The target is a DUF2442 domain-containing protein from Francisellaceae, and the sequence here may be just one domain of it. The site is made mostly of strand residues, from a lysine-bearing stretch near the N terminus and a hydrophobic stretch further along the chain.

Target sequence: MYWDIKKVNYKQHLKLEVEFVDGLKGDVCFAIDNLRGVFEPLKNTAEFKKFFIGNGHTIVWDCGVDVAPDRLHKDIKNKGVCIL

The binder is a nanobody (VHH), which starts as: QVQLQESGGGLVQPGGSLRLSCAASGLTSRIFSWSWYRQAPGKERELVATTRVITNRTQYADSVKGRFTISRDNAKNTVSLQMNSLKPEDTAVYYCNLNVQEDFTQELYWGQGTQVTVSS

Here is the predicted structure of the unmutated complex.
Amino acid sequence: MYWDIKKVNYKQHLKLEVEFVDGLKGDVCFAIDNLRGVFEPLKNTAEFKKFFIGNGHTIVWDCGVDVAPDRLHKDIKNKGVCIL
Amino acid sequence: QVQLQESGGGLVQPGGSLRLSCAASGLTSRIFSWSWYRQAPGKERELVATTRVITNRTQYADSVKGRFTISRDNAKNTVSLQMNSLKPEDTAVYYCNLNVQEDFTQELYWGQGTQVTVSS
Repeated sequence: MYWDIKKVNYKQHLKLEVEFVDGLKGDVCFAIDNLRGVFEPLKNTAEFKKFFIGNGHTIVWDCGVDVAPDRLHKDIKNKGVCIL
Repeated sequence: QVQLQESGGGLVQPGGSLRLSCAASGLTSRIFSWSWYRQAPGKERELVATTRVITNRTQYADSVKGRFTISRDNAKNTVSLQMNSLKPEDTAVYYCNLNVQEDFTQELYWGQGTQVTVSS
């Protein structure tokens, strides 16, 4: 809600750049060791590239993964990067 | 520069119908999805309907299923929302939302909103 996403772009495998409507911008990085269970498909670059912005505020993959918008914004605001 | 123009809002009695439209101009990237959102005073913005262009998948909020229909015209870069059997609780500002995609980048654009008022 308060964390509306304006733009998401692929930077490299397991790294996206997110820009929020409020102007906050930063990287989202996925630690490969944390990609377990439902997250396992994201280890494949082709699957990772199939992200989209869902409902204006989440990053979503059709495999069933979504990323909590409150953590993204909080970590980027406080640390300049979100590591998942 | 992408711009969205909404139209079709207004005042209507309960049980009535309205059709909202939203047209995109300045589009240089492929459309991924169209969505309609609404926000009533003092409430959080909520998704009303969404349609994904390539898959033709549509989704509706439970509160509008069977009453509202989202449709699009790809040749005109336009999305519409047919709203039937309107209720006072449908009163809100309705926003068009466009998700465009290019080279593994997605970007969202919002319309300015159009007021829908359902009042007896």

All structures and binding outcomes here come from computation, not from measurement. Residues are numbered sequentially along each chain, not by an antibody scheme. Each mutant is made from the best design so far and compared with it, and a change carries forward only where I say so.

The first mutant is Q106N, in CDR3. The binder's Gln106 pairs its backbone with the target's Val8, lies against Phe52 and Ile53, and hydrogen-bonds to the Ile53 backbone. Predicted binding is reduced. Asparagine keeps these contacts, but others shift, and the binder's Tyr37 loses some of its hold on the target's Asn55 and Gly56. The shorter side chain may fill this spot less well.

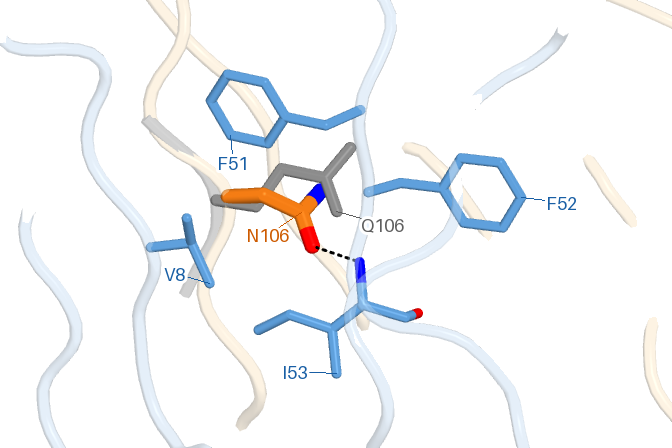
Q106N beside the target's Val8, Phe51, Phe52 and Ile53, with the old side chain gray, the new one orange and target residues blue. Throughout, dashed lines are the polar contacts of just the one model drawn; the text follows the consensus of the predictions, so the two can differ.

F32W enlarges a CDR1 ring that rests on the target's Phe52. This reduces predicted binding. Tryptophan still reaches Phe52, but the binder's Tyr37 loses its hydrogen bond to the target's Gly56 backbone, so the extra bulk may nudge the nanobody out of position.

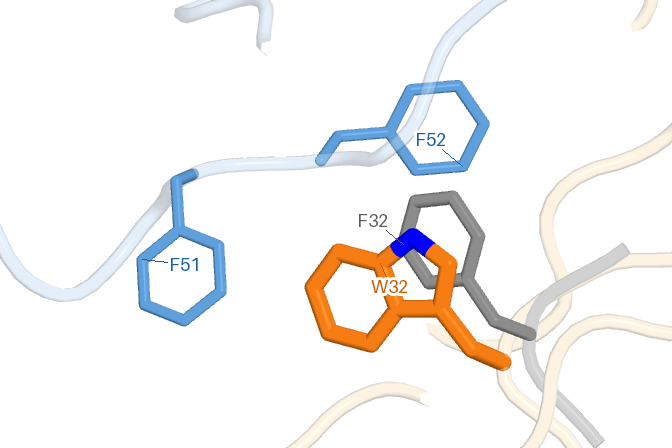
F32W with the target's Phe51 and Phe52.

E107R reverses the charge of a CDR3 glutamate that lies along the target's Lys6 and Lys7 and forms a salt bridge with Lys6. Predicted binding is greatly reduced, and the nanobody can no longer be placed reliably on the target. Repulsion between the arginine and the lysines is the likely cause.

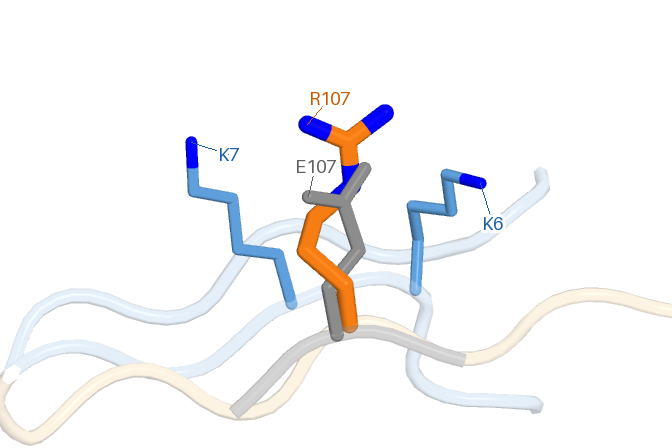
E107R laid onto the earlier design's pose, with the target's Lys6 and Lys7.

In F104L, the residue replaced is a CDR3 phenylalanine that pairs its backbone with the target's Tyr10 and leans on Tyr10 and Lys49. Predicted binding is improved, and the change is kept. Leucine makes the same contacts, while the binder's Glu107 gains a salt bridge to the target's Lys7. A smaller side chain may let the loop settle more comfortably.

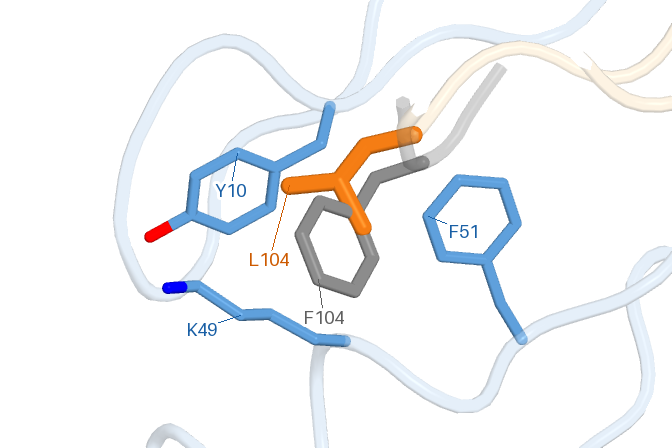
F104L with the target's Tyr10, Lys49 and Phe51.

I54D puts a negative charge in CDR2, replacing an isoleucine that has no lasting contact with the target. The result is improved predicted binding, so I54D+F104L becomes the best design so far. The aspartate makes no lasting contact either, and the bridge from the binder's Glu107 to the target's Lys7 disappears. The contacts do not explain this gain.

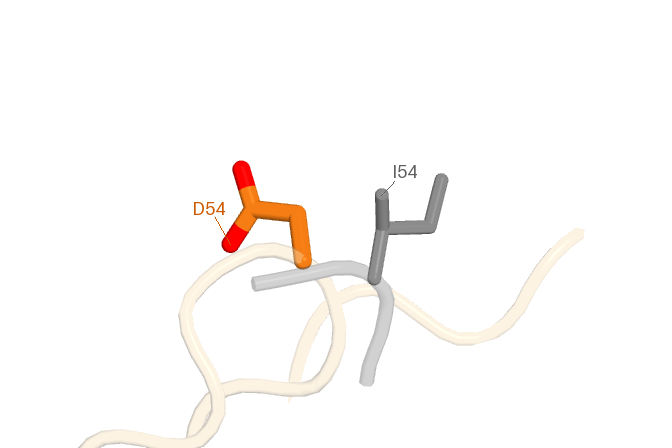
I54D, with no target residue near enough to draw.

L104I swaps in an isomer for the leucine that sits against the target's Tyr10 and Lys49. Predicted binding is sharply reduced. Both the packing and the backbone bond to Tyr10 remain, so the contacts offer no explanation. Possibly isoleucine's branch, which is closer to the backbone, fits poorly here.

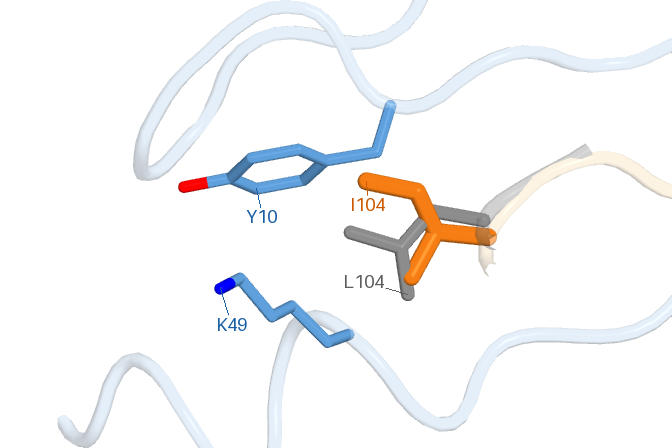
L104I with the target's Tyr10 and Lys49.

L104F returns that same leucine, on the target's Tyr10 and Lys49, to phenylalanine, now with I54D present. Predicted binding is essentially unchanged, and leucine stays. Phenylalanine keeps the backbone bond and the Lys49 contact but no longer packs against Tyr10. Leucine's earlier advantage seems to depend on the rest of the sequence.

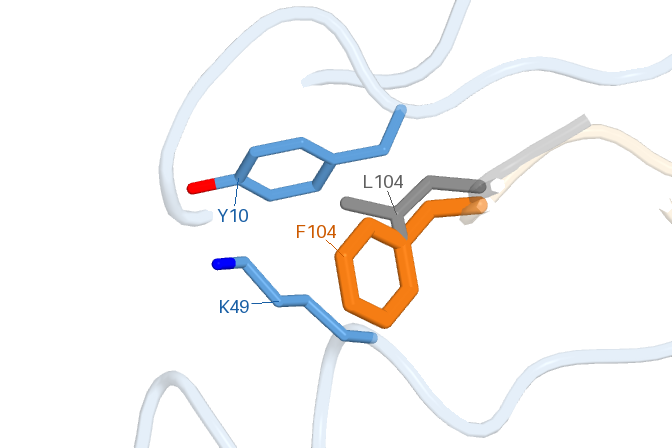
L104F with the target's Tyr10 and Lys49.

R52Y replaces the CDR2 arginine that forms a salt bridge with the target's Asp62. Here predicted binding is reduced. Tyrosine finds no stable partner, so the mutant probably pays for giving up a charge pair with nothing in return.

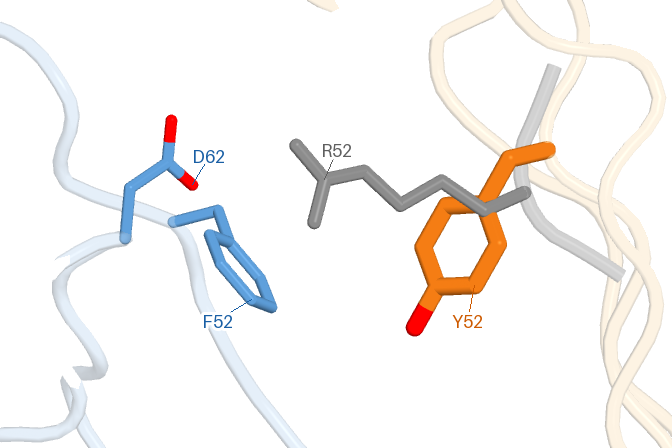
The binder's R52Y change with the target's Phe52 and Asp62.

L108F alters a CDR3 leucine whose backbone hydrogen-bonds to the target's Lys6 and which nestles against Ile53 and Gly56. The reduction in predicted binding is large. The ring adds contact with the target's Asn55, but part of the bonding to Lys6 goes. The binder's Gln106 also loses its bond to the target's Ile53 backbone while gaining contact with Phe51. This suggests that the ring is too bulky to fit without disturbing the loop.

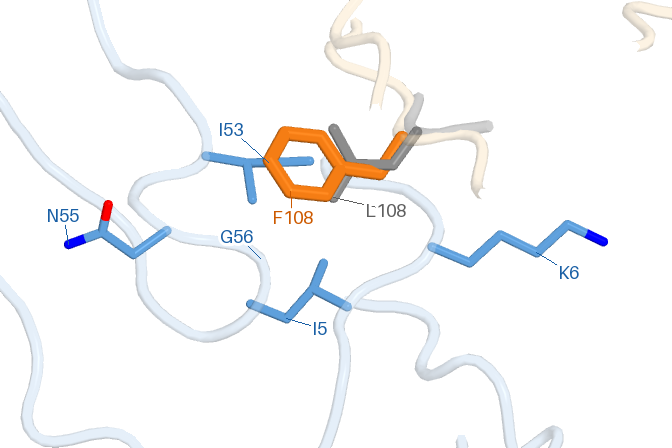
L108F with the target's Ile5, Lys6, Ile53, Asn55 and Gly56.

N99R lengthens a CDR3 residue that only grazes the target's Ile53. Predicted binding is strongly reduced. Arginine hydrogen-bonds to the backbone of the target's Ile53 and Gly54, and the binder's Trp110 meets the target's His57. However, the binder's Tyr37 and Leu108 stop packing against the target's Asn55 and Gly56, respectively. Accommodating a long, charged side chain may cost more than its hydrogen bonds return.

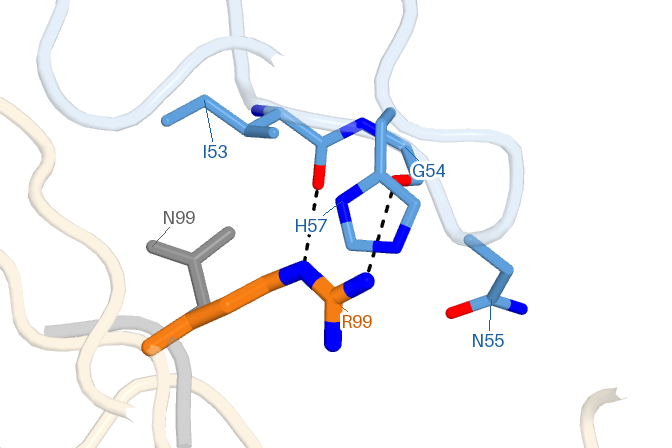
N99R with the target's Ile53, Gly54, Asn55 and His57.

Q106F puts a ring in place of the glutamine that lies on the target's Phe52 and Ile53 and bonds to the Ile53 backbone. Predicted binding is improved, making I54D+F104L+Q106F the best design so far. Phenylalanine gives up that bond, keeps the backbone pairing with Val8, and covers Phe51 as well as Phe52 and Ile53. A ring probably suits this hydrophobic patch better than an amide does.

The surroundings shift too. The binder's Leu47 and Thr50 take over from Tyr37 in packing against the target's Asn55, and its Leu104 reaches the target's Phe51. Meanwhile, the binder's Arg52 loses its salt bridge and its Leu108 comes off the target's Gly56.

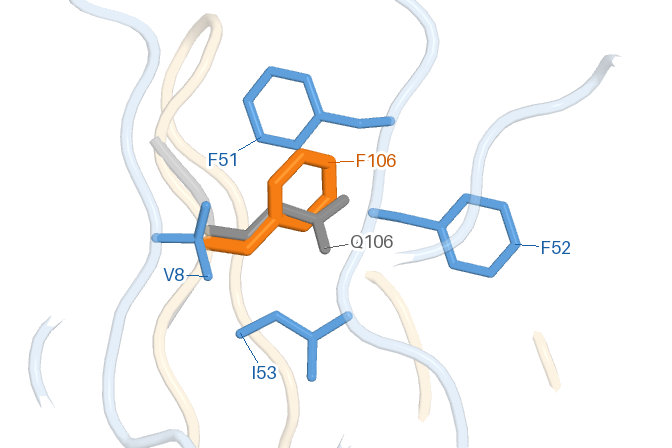
Q106F with the target's Val8, Phe51, Phe52 and Ile53.

F32V shrinks the CDR1 side chain that rests on the target's Phe52. Predicted binding comes out reduced. Valine appears too short to stay in touch with the target, and the binder's Leu104 also slips off the target's Phe51.

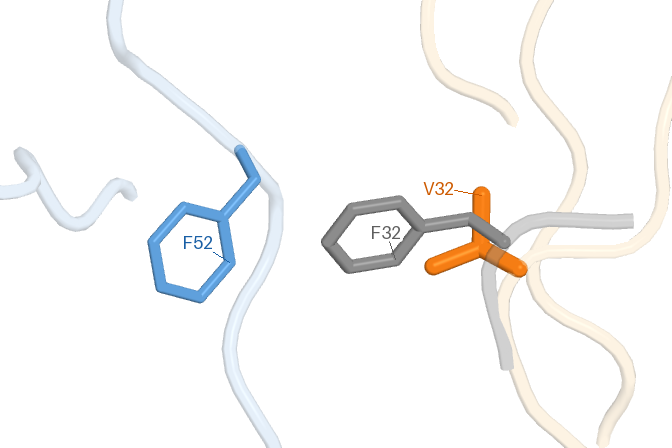
F32V with the target's Phe52.

L108E introduces an acid where leucine touches the target's Ile53 and bonds through its backbone to Lys6. This greatly reduces predicted binding. Glutamate forms salt bridges with the target's Lys6 and Lys7, but it also comes near the like-charged Glu19, and the backbone bonds and Ile53 packing vanish. Other contacts go as well, including a hydrogen bond that the binder's Asn99 makes to the target's Ile53 backbone in the best design so far. The charge pairs seem a poor substitute for strand pairing and hydrophobic contact.

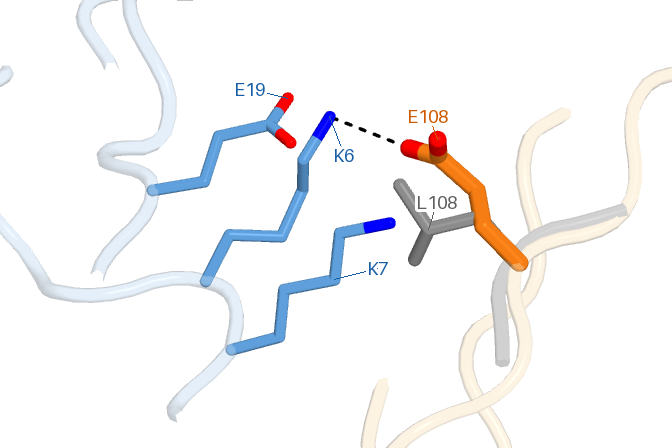
L108E, with the old binder laid onto the new pose, beside the target's Lys6, Lys7 and Glu19.

F106L trades the ring on the target's Phe51, Phe52 and Ile53 for a smaller hydrophobic side chain. Predicted binding is reduced by a wide margin. Leucine touches the same residues, and the binder's Leu108 picks up the target's Ile5, but the binder's Thr50, Asn99 and Leu104 all lose contacts. Hydrophobicity alone appears insufficient, and the ring's size and shape may help seat its neighbours.

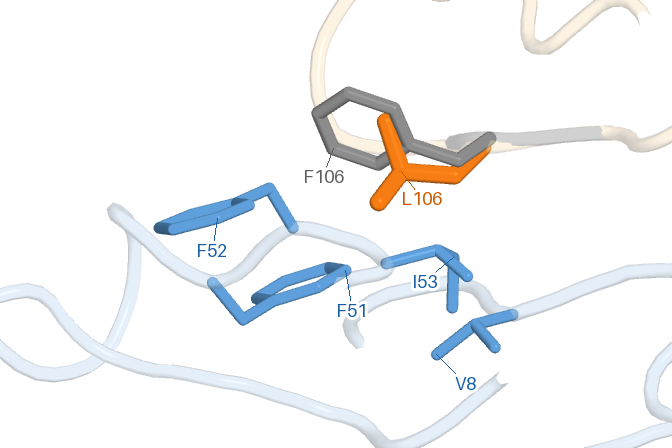
F106L with the target's Val8, Phe51, Phe52 and Ile53.

R52L removes the CDR2 arginine, which by now only brushes the target's Phe52. Predicted binding stays about the same, and arginine is retained. Leucine makes no persistent contact. Unlike in R52Y, there is no salt bridge left to lose, which may account for the different outcomes.

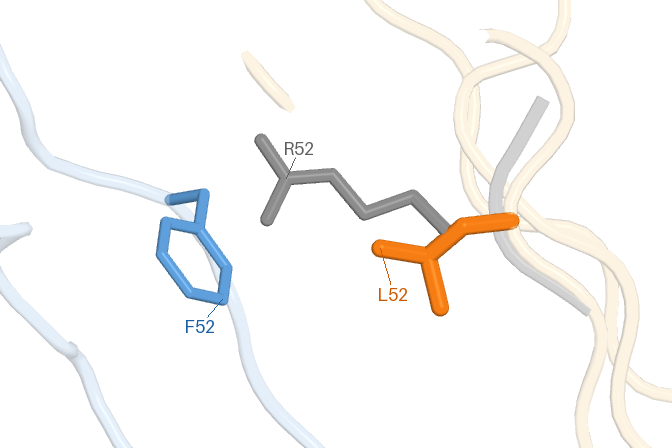
The binder's R52L change with the target's Phe52.

F32I tries isoleucine in place of the CDR1 ring that meets the target's Phe52. Predicted binding is heavily reduced. Isoleucine does not hold that contact, and although the binder's Phe106 gains packing on the target's Val8, its Thr50 and Leu104 come away from the target's Asn55 and Phe51. Losing the ring-to-ring contact plausibly loosens the wider interface.

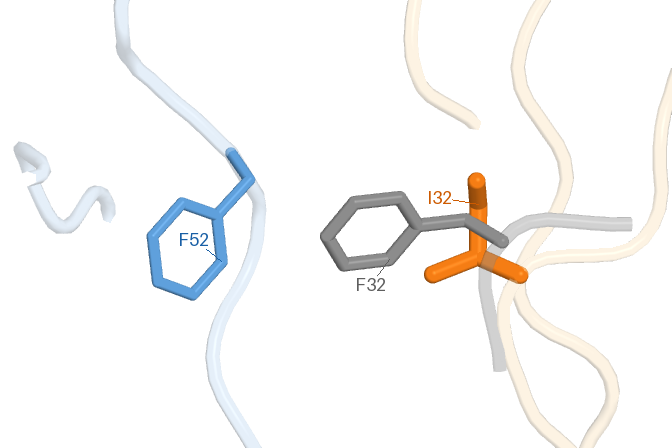
F32I with the target's Phe52.

With F32L, leucine replaces the same ring opposite the target's Phe52. A large reduction in predicted binding follows. Leucine has no steady contact, and the binder's Leu104 again leaves the target's Phe51. Taken together, the mutants here suggest that aliphatic side chains lack the reach or flat face needed, while tryptophan is too big.

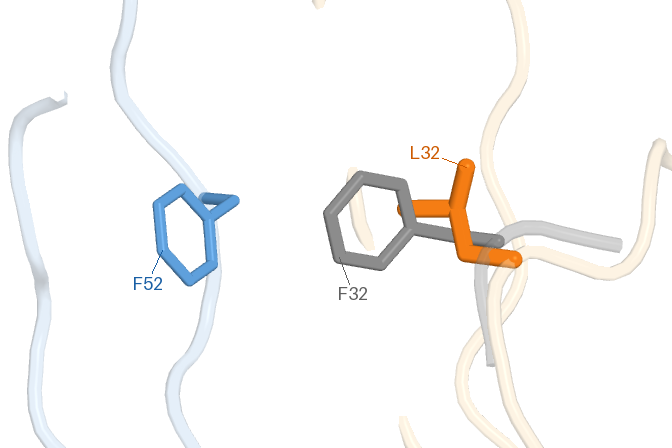
F32L with the target's Phe52.

Y109F takes the hydroxyl off a CDR3 tyrosine that makes only glancing contact with the target's Lys6. Predicted binding is effectively unchanged, so the change is not adopted. Phenylalanine is just as peripheral, which suggests that the hydroxyl contributes little.

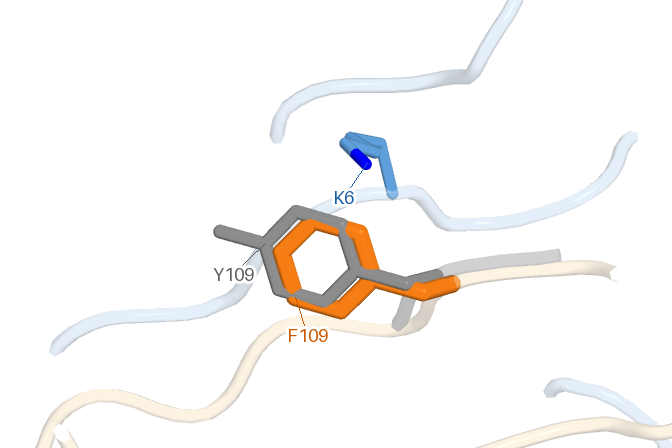
Y109F with the target's Lys6.

L108F is now tried with Q106F present, where the leucine bonds through its backbone to the target's Lys6 and rests on Ile53. Predicted binding is once more greatly reduced. The ring touches the target's Ile5 and Ile53, but some bonding to Lys6 is lost, as is the hydrogen bond from the binder's Tyr37 to the target's Asn55 backbone. Crowding is a reasonable reading in both backgrounds.

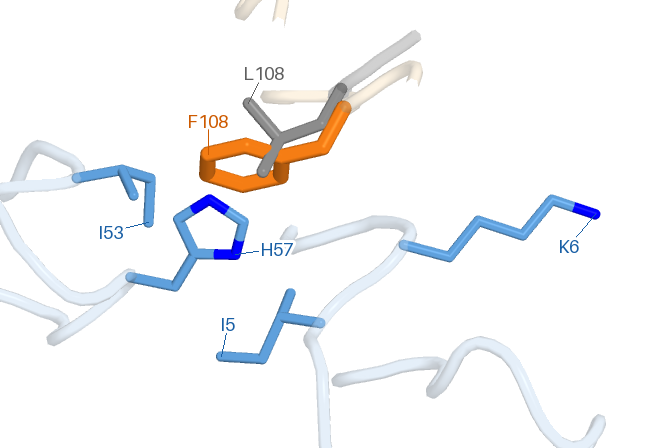
L108F with the target's Ile5, Lys6, Ile53 and His57.

The best design overall is I54D+F104L+Q106F. Its predicted binding is greatly improved over the start, and its interface is modelled with confidence.

Final sequence: QVQLQESGGGLVQPGGSLRLSCAASGLTSRIFSWSWYRQAPGKERELVATTRVDTNRTQYADSVKGRFTISRDNAKNTVSLQMNSLKPEDTAVYYCNLNVQEDLTFELYWGQGTQVTVSS

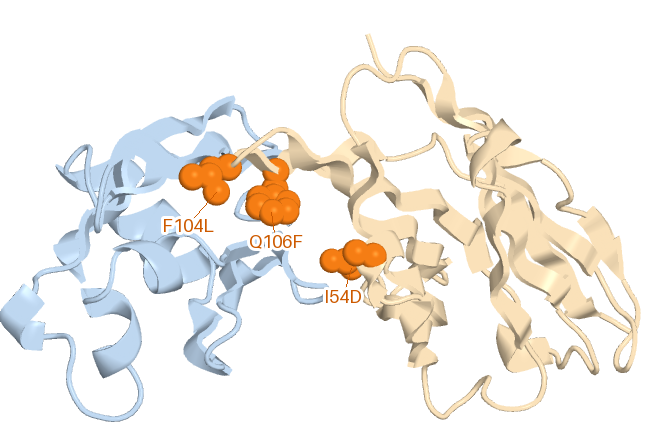
The whole final complex, with the target pale blue, the binder pale orange and the side chains of I54D+F104L+Q106F as orange spheres.

For this target, the predictions favor a CDR3 that runs along the N-terminal strand, with binder residues 104, 106 and 108 pairing backbones with the target's Tyr10, Val8 and Lys6. Position 106 does best with phenylalanine, covering the target's Phe51, Phe52 and Ile53. Position 108 favors leucine, and 104 takes leucine or, with I54D present, phenylalanine about equally. Glutamate at 107 complements the target's lysines.

Outside CDR3, the predictions favor phenylalanine at binder position 32, against the target's Phe52, and aspartate over isoleucine at 54, for reasons the contacts do not show. The binder's Tyr37, Leu47 and Thr50 meet the target's Asn55, its Arg45 pairs with Asp4, and its Trp110 lies on His57, though none of these is varied. Binder position 109 tolerates losing its hydroxyl, and the arginine at 52 seems to matter only while it reaches the target's Asp62.

The binder changes to avoid, going by the predictions, are a positive charge at 107, arginine at 99, isoleucine at 104, asparagine or leucine at 106, phenylalanine or glutamate at 108, and tryptophan or an aliphatic side chain at 32. New hydrogen bonds and salt bridges are not favored here when they come at the expense of backbone pairing or close hydrophobic packing.